The target is a bacterial phosphohydrolase.

Target sequence: MSEVPLTSTVTCPNCGKKTEETMPEDSCQYFWECPHCGEVLKAKQEDCCVFCSYGDTACPPVQQDQHCC

Starting nanobody, numbered sequentially along the chain: QVQLVESGGGLVQAGGSLRLSCAASGRTDSISIMGWFRQAPGKEREIVGAILLKYDLTYYADSVRGRVTISRDYAQNTVYLQMNSLKPEDTAVYYCAAGVNALGGDIRRDSEYDYWGQGTQVTVSS

Co-folded model of the target and the binder:
Amino acid sequence: MSEVPLTSTVTCPNCGKKTEETMPEDSCQYFWECPHCGEVLKAKQEDCCVFCSYGDTACPPVQQDQHCC
Amino acid sequence: QVQLVESGGGLVQAGGSLRLSCAASGRTDSISIMGWFRQAPGKEREIVGAILLKYDLTYYADSVRGRVTISRDYAQNTVYLQMNSLKPEDTAVYYCAAGVNALGGDIRRDSEYDYWGQGTQVTVSS
Repeated sequence: MSEVPLTSTVTCPNCGKKTEETMPEDSCQYFWECPHCGEVLKAKQEDCCVFCSYGDTACPPVQQDQHCC
Repeated sequence: QVQLVESGGGLVQAGGSLRLSCAASGRTDSISIMGWFRQAPGKEREIVGAILLKYDLTYYADSVRGRVTISRDYAQNTVYLQMNSLKPEDTAVYYCAAGVNALGGDIRRDSEYDYWGQGTQVTVSS
């Protein structure tokens, strides 16, 4: 039994800075506020969560082949 | 204590348009997101769309994308759902919902919303 990764490093498209985030285990977070510049992101149209759009690791439900949308 | 009151529901022919309103009252300064949900007979309640109030950022479900618009009136604490090109499949009870903690959550889940209106019926006939 392996645990899904719960962290993702988000790259803010507004300021370019990276932030390591702890993702919800069982849900798909849609909005994210950059702690460096205050820009609020939403998931891209093809994605269901902000971590799939801007992070280096997909949200946990997507990693487990579950639907977010 | 927040109260939400929907209005604007009714009977409309396919291809028509309808604008729903949700008026919020009470201690509304803590509300960060408002959403529209709907529940068709025999189906689970599903999100239609939502608006993150401070930033005016919106989300729309794929089933309605391109046909609905969420807007707000800051002076009256009212959020609107404009629905165009209505189809019989859009027939449902439409609910307004409000939540206090939007940025870390899954806005499509009804458990993320703390306050709910009683719903307004929308019926789309051919």

All structures here are models, and every statement about binding rests on computed scores, not on experiment.

Step 1 makes four mutations in the nanobody: Tyr59→Trp in CDR2, and Asp106→Glu, Ile107→Lys and Arg108→Thr in CDR3. Computed binding goes down sharply, and the starting design remains the parent. In the parent, Tyr59 lies against the target's Tyr30, Asp106 against its Cys28, and Ile107 against its Tyr30 and Phe31. Arg108 touches target Cys48 and hydrogen-bonds to the backbone of Cys28 and Cys48. The variant has no reliable pose. A charged lysine beside two aromatic rings and a threonine too short to replace arginine are both plausible liabilities, but their effects cannot be separated.

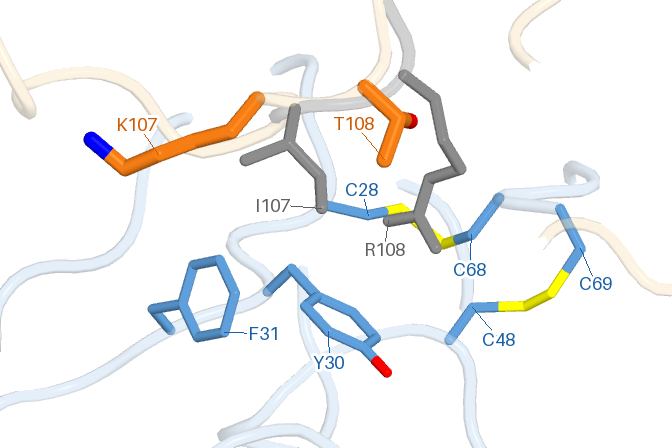
Arg108→Thr and Ile107→Lys, laid onto the parent's pose near target Cys28, Tyr30, Phe31 and Cys48, with old side chains gray, new ones orange and target residues blue. In every panel, a dashed line is a polar contact in that particular model; some don't hold up in repeat predictions, and the text doesn't count them.

Step 2 pairs Tyr59→Trp with Gly104→Ser in CDR3. The variant is inferior by the score and is set aside. Tryptophan rests on the target's Tyr30 as tyrosine does, and serine, like glycine, only grazes target Pro24 and Gln29. The larger side chains find no new partners, but the contacts do not explain the decline.

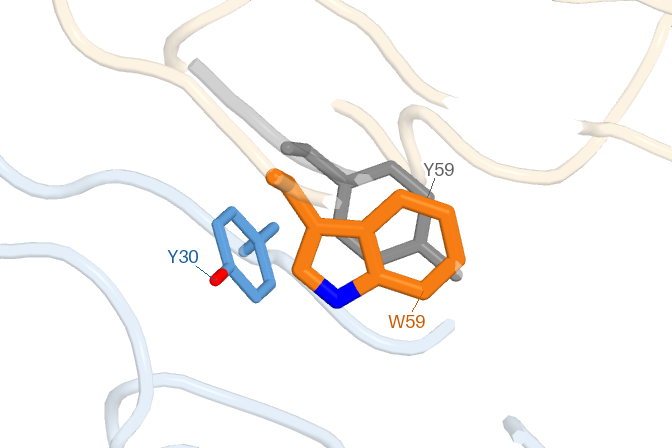
Tyr59→Trp beside the target's Tyr30.

Step 3 combines Thr58→Ile and Tyr59→Trp, neighbors in CDR2. Computed binding goes down, so the parent stays. Thr58 ordinarily forms a hydrogen bond through its backbone to the target's Lys42, while Tyr59 contacts Tyr30. The variant cannot be placed with confidence, so the fate of these contacts is unknown. Tryptophan is common to this step and the previous one, which casts suspicion on it in this parent.

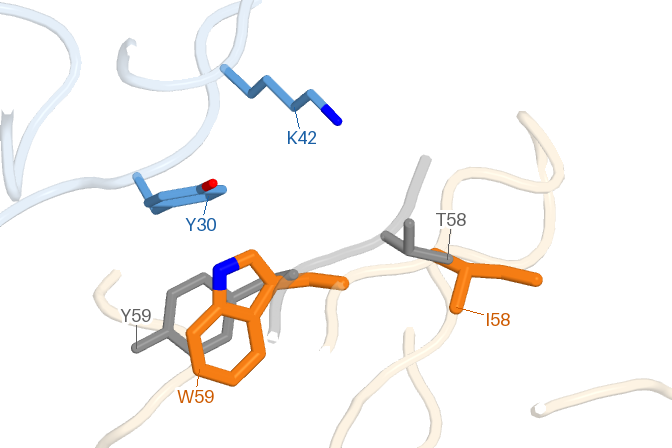
Thr58→Ile and Tyr59→Trp with target Tyr30 and Lys42.

Step 4 introduces Leu52→Trp in CDR2 and Ile107→Met. The result is far inferior by the score, and neither mutation is kept. Both original residues sit against the target's Phe31, with Ile107 also reaching Tyr30, and the variant yields no dependable pose. Since both replacements are hydrophobic, nonpolar character alone seems insufficient here. A bulky indole may crowd Phe31, or a flexible methionine may fit less snugly than branched isoleucine.

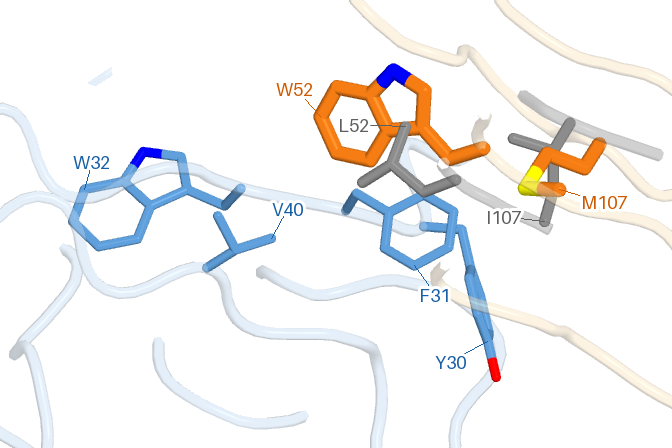
Leu52→Trp and Ile107→Met among target Tyr30, Phe31, Trp32 and Val40.

Step 5 rewrites CDR3 with Leu103→Gly, Asp106→Gln, Arg108→Pro and Arg109→Lys. Computed binding goes down steeply, leaving the parent unchanged. The parent's Leu103 lies on target Phe31 and Glu33 and makes a backbone hydrogen bond to Gln29. Its Arg109 touches target Ser27 and bonds to the backbone of Asp26, while Asp106 and Arg108 engage Cys28. No trustworthy pose emerges for the variant. Glycine removes a hydrophobic side chain, and proline restricts the backbone and cannot donate arginine's hydrogen bonds, so either could unsettle the loop.

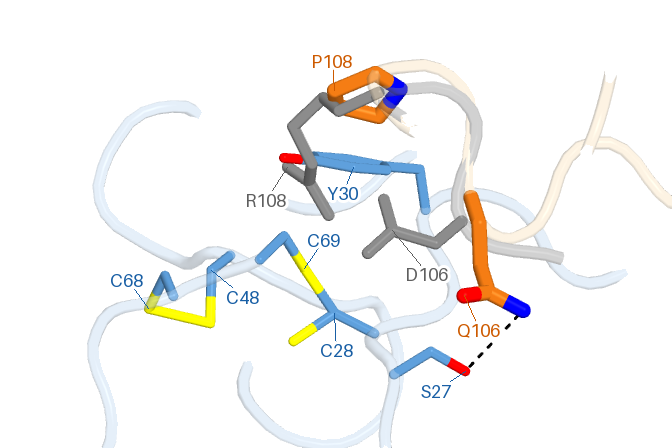
Arg108→Pro and Asp106→Gln near target Ser27, Cys28, Tyr30 and Cys48.

Step 6 tests Thr58→Ile alone. Computed binding is essentially unchanged, and the parent is retained. Isoleucine makes the same backbone hydrogen bond to the target's Lys42. A main-chain contact need not depend on the side chain, which probably explains the tolerance. This also points to Trp59, alone or in combination, as the source of the loss in step 3.

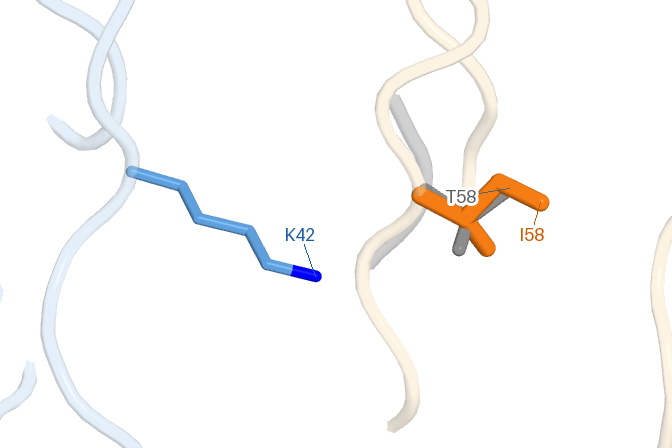
Thr58→Ile next to the target's Lys42.

Step 7 makes Gly104→Trp, Gly105→Lys, Asp106→Glu and Arg108→Tyr. By the score the variant is far inferior, and it is discarded. In the parent, Gly105 forms a backbone-to-backbone hydrogen bond with the target's Tyr30, between the faint contacts of Gly104 and the contact of Asp106 with target Cys28. The variant's position is uncertain. Glycines permit tight turns and close approach, so replacing both with large residues may distort the loop, although the mutations at 106 and 108 could also contribute.

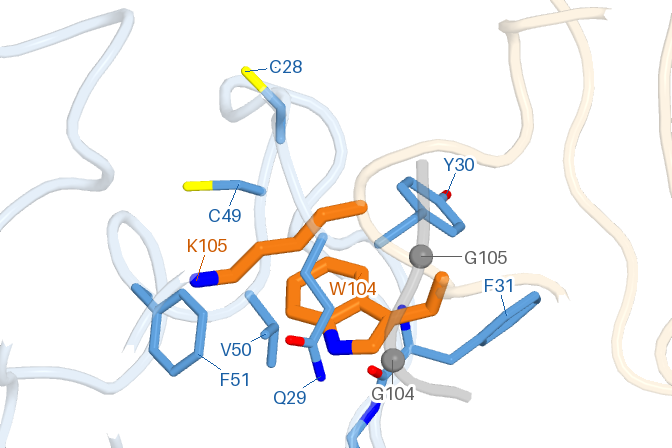
Gly104→Trp and Gly105→Lys, laid onto the parent's pose near target Gln29, Tyr30, Phe31 and Trp32.

Step 8 brings together Leu57→Phe, Thr58→Asn, Gly104→Tyr and Arg108→Tyr. Computed binding goes down by a wide margin, and the parent stands. Leu57, in CDR2, normally nestles against the target's Phe31 and Val40, next to the bond from Thr58 to Lys42. The variant places new rings there and at two CDR3 positions, and gives up arginine's hydrogen bonds. Crowding is a possible cause, but without a credible pose no single mutation can be blamed.

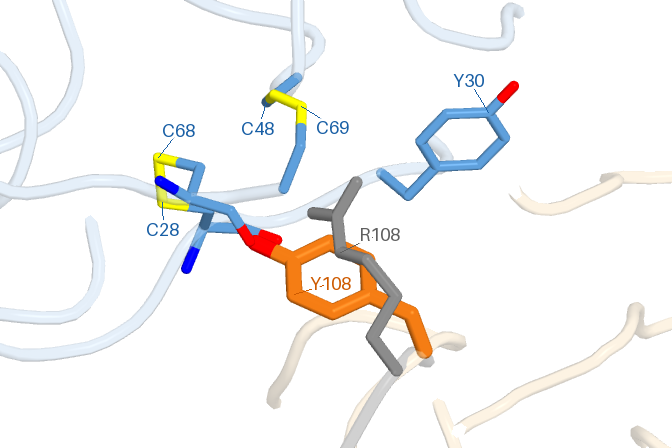
Arg108→Tyr, laid onto the parent's pose among target Cys28, Tyr30, Cys48, Cys68 and Cys69.

Step 9 alters charge through Asp106→Arg and Ile107→Glu. This design is far inferior by the score and is dropped. Its pose is too uncertain to show what replaces the contacts with target Cys28, Tyr30 and Phe31. Burying a carboxylate against aromatic rings costs hydration, so Glu107 is a reasonable suspect, as Lys107 is in step 1. The charge reversal at 106 may matter as well.

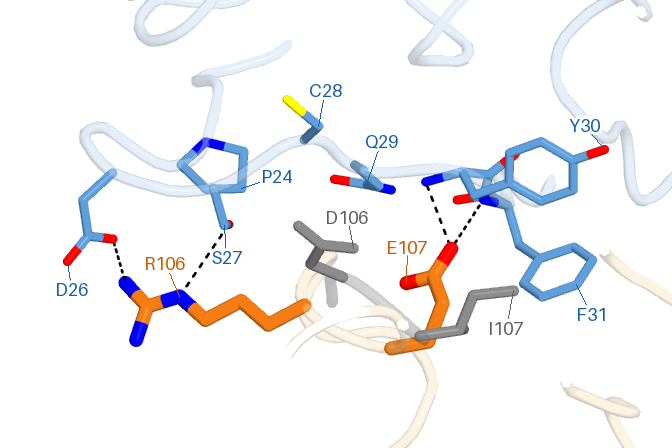
Asp106→Arg and Ile107→Glu beside target residues that include Asp26, Cys28, Tyr30 and Phe31.

Step 10 applies Leu57→Phe and Leu103→Val. Computed binding goes down, and both leucines stay. In the parent, both touch the target's Phe31, one from CDR2 and the other from CDR3. The variant does not settle into a clear pose. One side chain grows and the other shortens, so a poorer fit around Phe31 is a plausible reading.

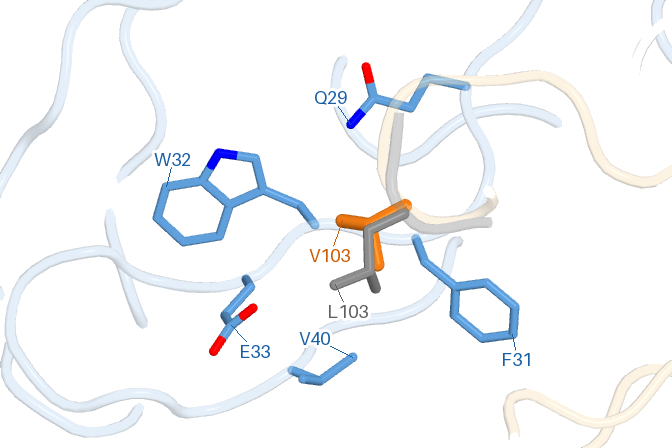
Leu103→Val near target Gln29, Phe31, Trp32, Glu33 and Val40.

Step 11 consists of Tyr59→Asn and Arg108→Lys. The variant is far inferior by the score, so the starting design is still the parent. Again there is no reliable pose. Asparagine lacks the ring that lies on the target's Tyr30. Lysine keeps arginine's charge but lacks the broad, flat group that spans the backbone of target Cys28 and Cys48. Either loss could account for the result.

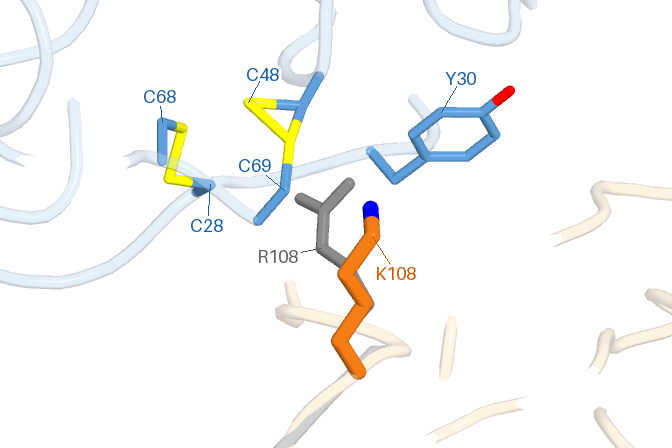
Arg108→Lys with target Cys28, Tyr30, Cys48, Cys68 and Cys69.

Step 12 makes Asp56→Gly in CDR2 and Ala102→Ser in CDR3. Computed binding goes up, and this variant becomes the parent. Position 56 has no persistent contact with the target before or after, and Ser102 loses the faint contact that alanine makes with target Phe31. Direct contacts therefore do not explain the gain. An effect on loop conformation is possible, from either mutation or both.

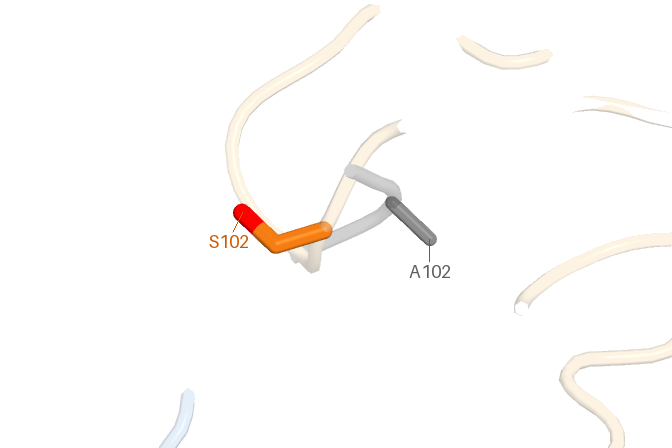
Ala102→Ser, with no target residue close enough to be drawn.

Step 13 tests Arg108→Phe alone. The variant is superior by the score and takes over as the parent. In the step 12 design, arginine bonds to the backbone of target Cys28 and Cys48 and touches Cys48 and Cys69. Phenylalanine gives up those hydrogen bonds and lies against Cys28, Tyr30, Cys48, Cys68 and Cys69. Nearby, the nanobody's Asp106 gains a contact with target Ser27 and a hydrogen bond to the backbone of Cys28, while Gly105 loses its bond to Tyr30.

Because the mutation is isolated, the gain belongs to it. The likely reason is that cysteine sulfurs and a tyrosine ring make a good setting for a nonpolar aromatic side chain. The similar Tyr108 appears in steps 7 and 8 only alongside other mutations, so those losses cannot tell us whether its hydroxyl is a problem.

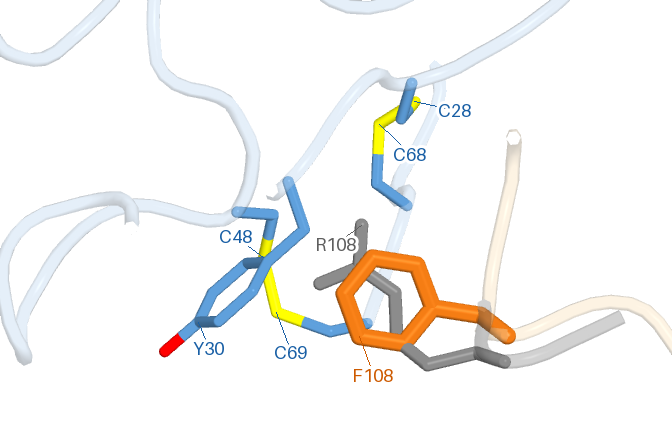
Arg108→Phe among target Cys28, Tyr30, Cys48, Cys68 and Cys69.

Step 14 combines Tyr59→Trp with Gly99→Ile, Gly104→Ser and Arg109→Lys in CDR3. Computed binding goes up, and all four mutations pass into the new parent. Trp59 keeps the contact with target Tyr30 and also reaches Cys69. Ser104 rests on target Gln29, where glycine has no lasting contact. Lys109 preserves the hydrogen bond to the backbone of target Asp26, and position 99 stays out of regular contact. Elsewhere, the nanobody's Ile33 in CDR1 comes to lie on target Phe31, and its Arg65 leaves target Gln45.

Trp59 and Ser104 together lower computed binding in step 2, where they make no new contacts. Their value may thus depend on the surrounding residues, now including Phe108, or the other two mutations may supply the gain.

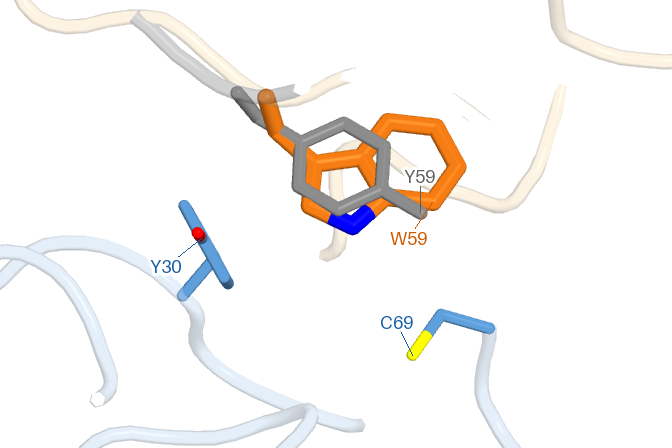
Tyr59→Trp beside target Tyr30 and Cys69.

Step 15 makes Thr58→Ile in this parent. The two designs are about level by the score, and threonine stays. The backbone hydrogen bond to the target's Lys42 persists, as in step 6, and the more hydrophobic side chain adds no contact.

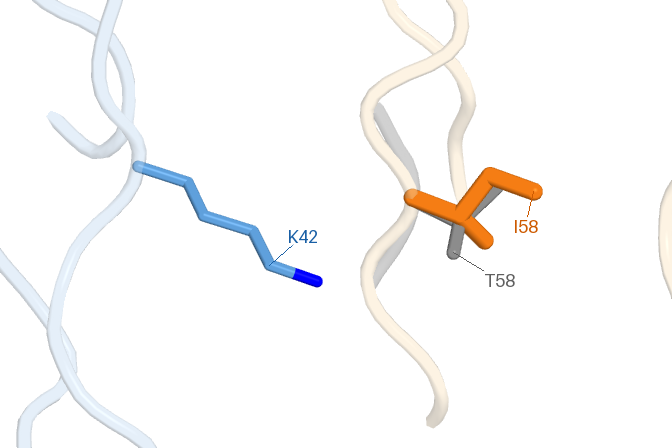
Thr58→Ile and the target's Lys42.

Step 16 tests Leu57→Phe by itself. Computed binding goes down, so the mutation is not adopted. Phenylalanine retains leucine's contacts with target Phe31 and Val40 and additionally touches Lys42. An extra contact therefore need not mean a better fit. The rigid ring may sit awkwardly on this strand surface, an inference consistent with the losses in steps 8 and 10.

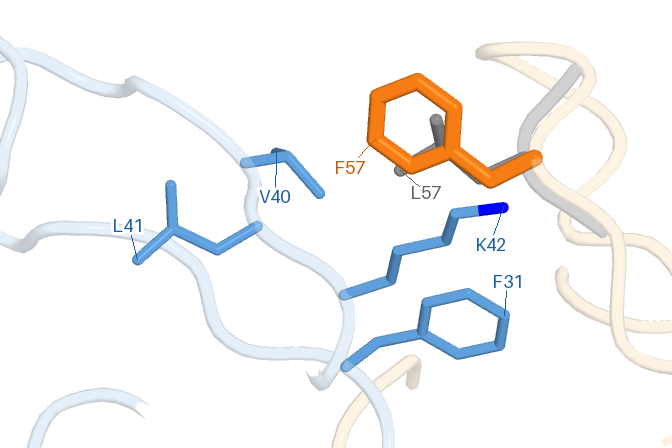
Leu57→Phe against target Phe31, Val40, Leu41 and Lys42.

Step 17 pairs Lys54→Glu with Thr58→Ile, both in CDR2. Computed binding holds roughly steady, and the parent is kept. Neither residue at 54 contacts the target consistently, which probably explains why the charge reversal matters little. Ile58 again maintains the backbone bond to target Lys42.

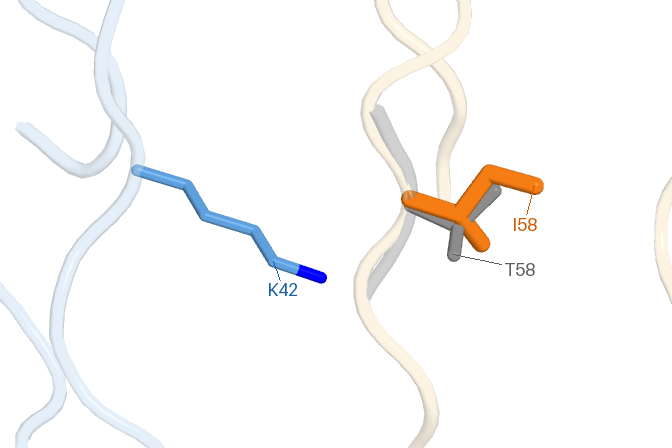
Thr58→Ile shown with target Lys42.

The best design overall is that of step 14, which carries Asp56→Gly, Tyr59→Trp, Gly99→Ile, Ala102→Ser, Gly104→Ser, Arg108→Phe and Arg109→Lys. It is far superior to the start by the score, and its interface is predicted with confidence.

Final sequence: QVQLVESGGGLVQAGGSLRLSCAASGRTDSISIMGWFRQAPGKEREIVGAILLKYGLTWYADSVRGRVTISRDYAQNTVYLQMNSLKPEDTAVYYCAAIVNSLSGDIFKDSEYDYWGQGTQVTVSS

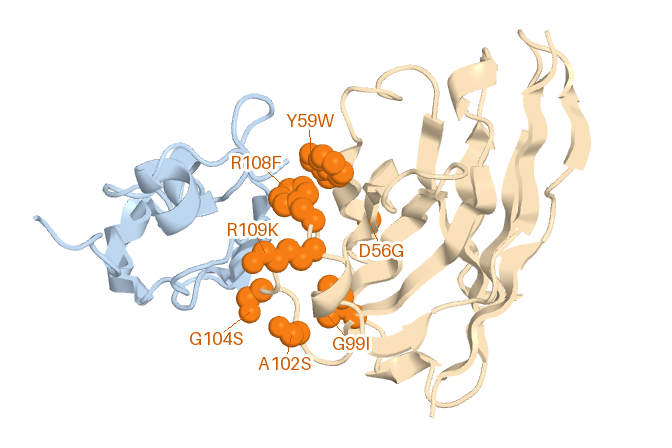
The whole final complex, with the target pale blue, the nanobody pale orange and side chains that differ from the start as orange spheres.

The predictions favor a binder that covers two neighboring, largely nonpolar patches of this target. One centers on the strand residues Phe31 and Val40. The nanobody's Ile33, Leu52, Leu57, Leu103 and Ile107 surround Phe31, while Tyr55 and Leu57 cover Val40. Branched aliphatic side chains appear to suit this patch, with the clearest evidence for leucine at 57. The other patch is formed by the target's loop residues Cys28, Tyr30, Cys48, Cys68 and Cys69. Here the predictions prefer phenylalanine to arginine at nanobody position 108, with an aromatic neighbor at 59, where tryptophan succeeds only in combination.

Polar contacts border these patches. The nanobody's Asp106 bonds to the backbone of target Cys28, and lysine or arginine at 109 to that of Asp26. Position 58 binds target Lys42 through its own backbone and accepts threonine or isoleucine. The predictions argue against phenylalanine at 57 and, less firmly because these were tested only in combination, against charge at 107, tryptophan at 52, smaller residues at 103 and bulky ones at 104 and 105.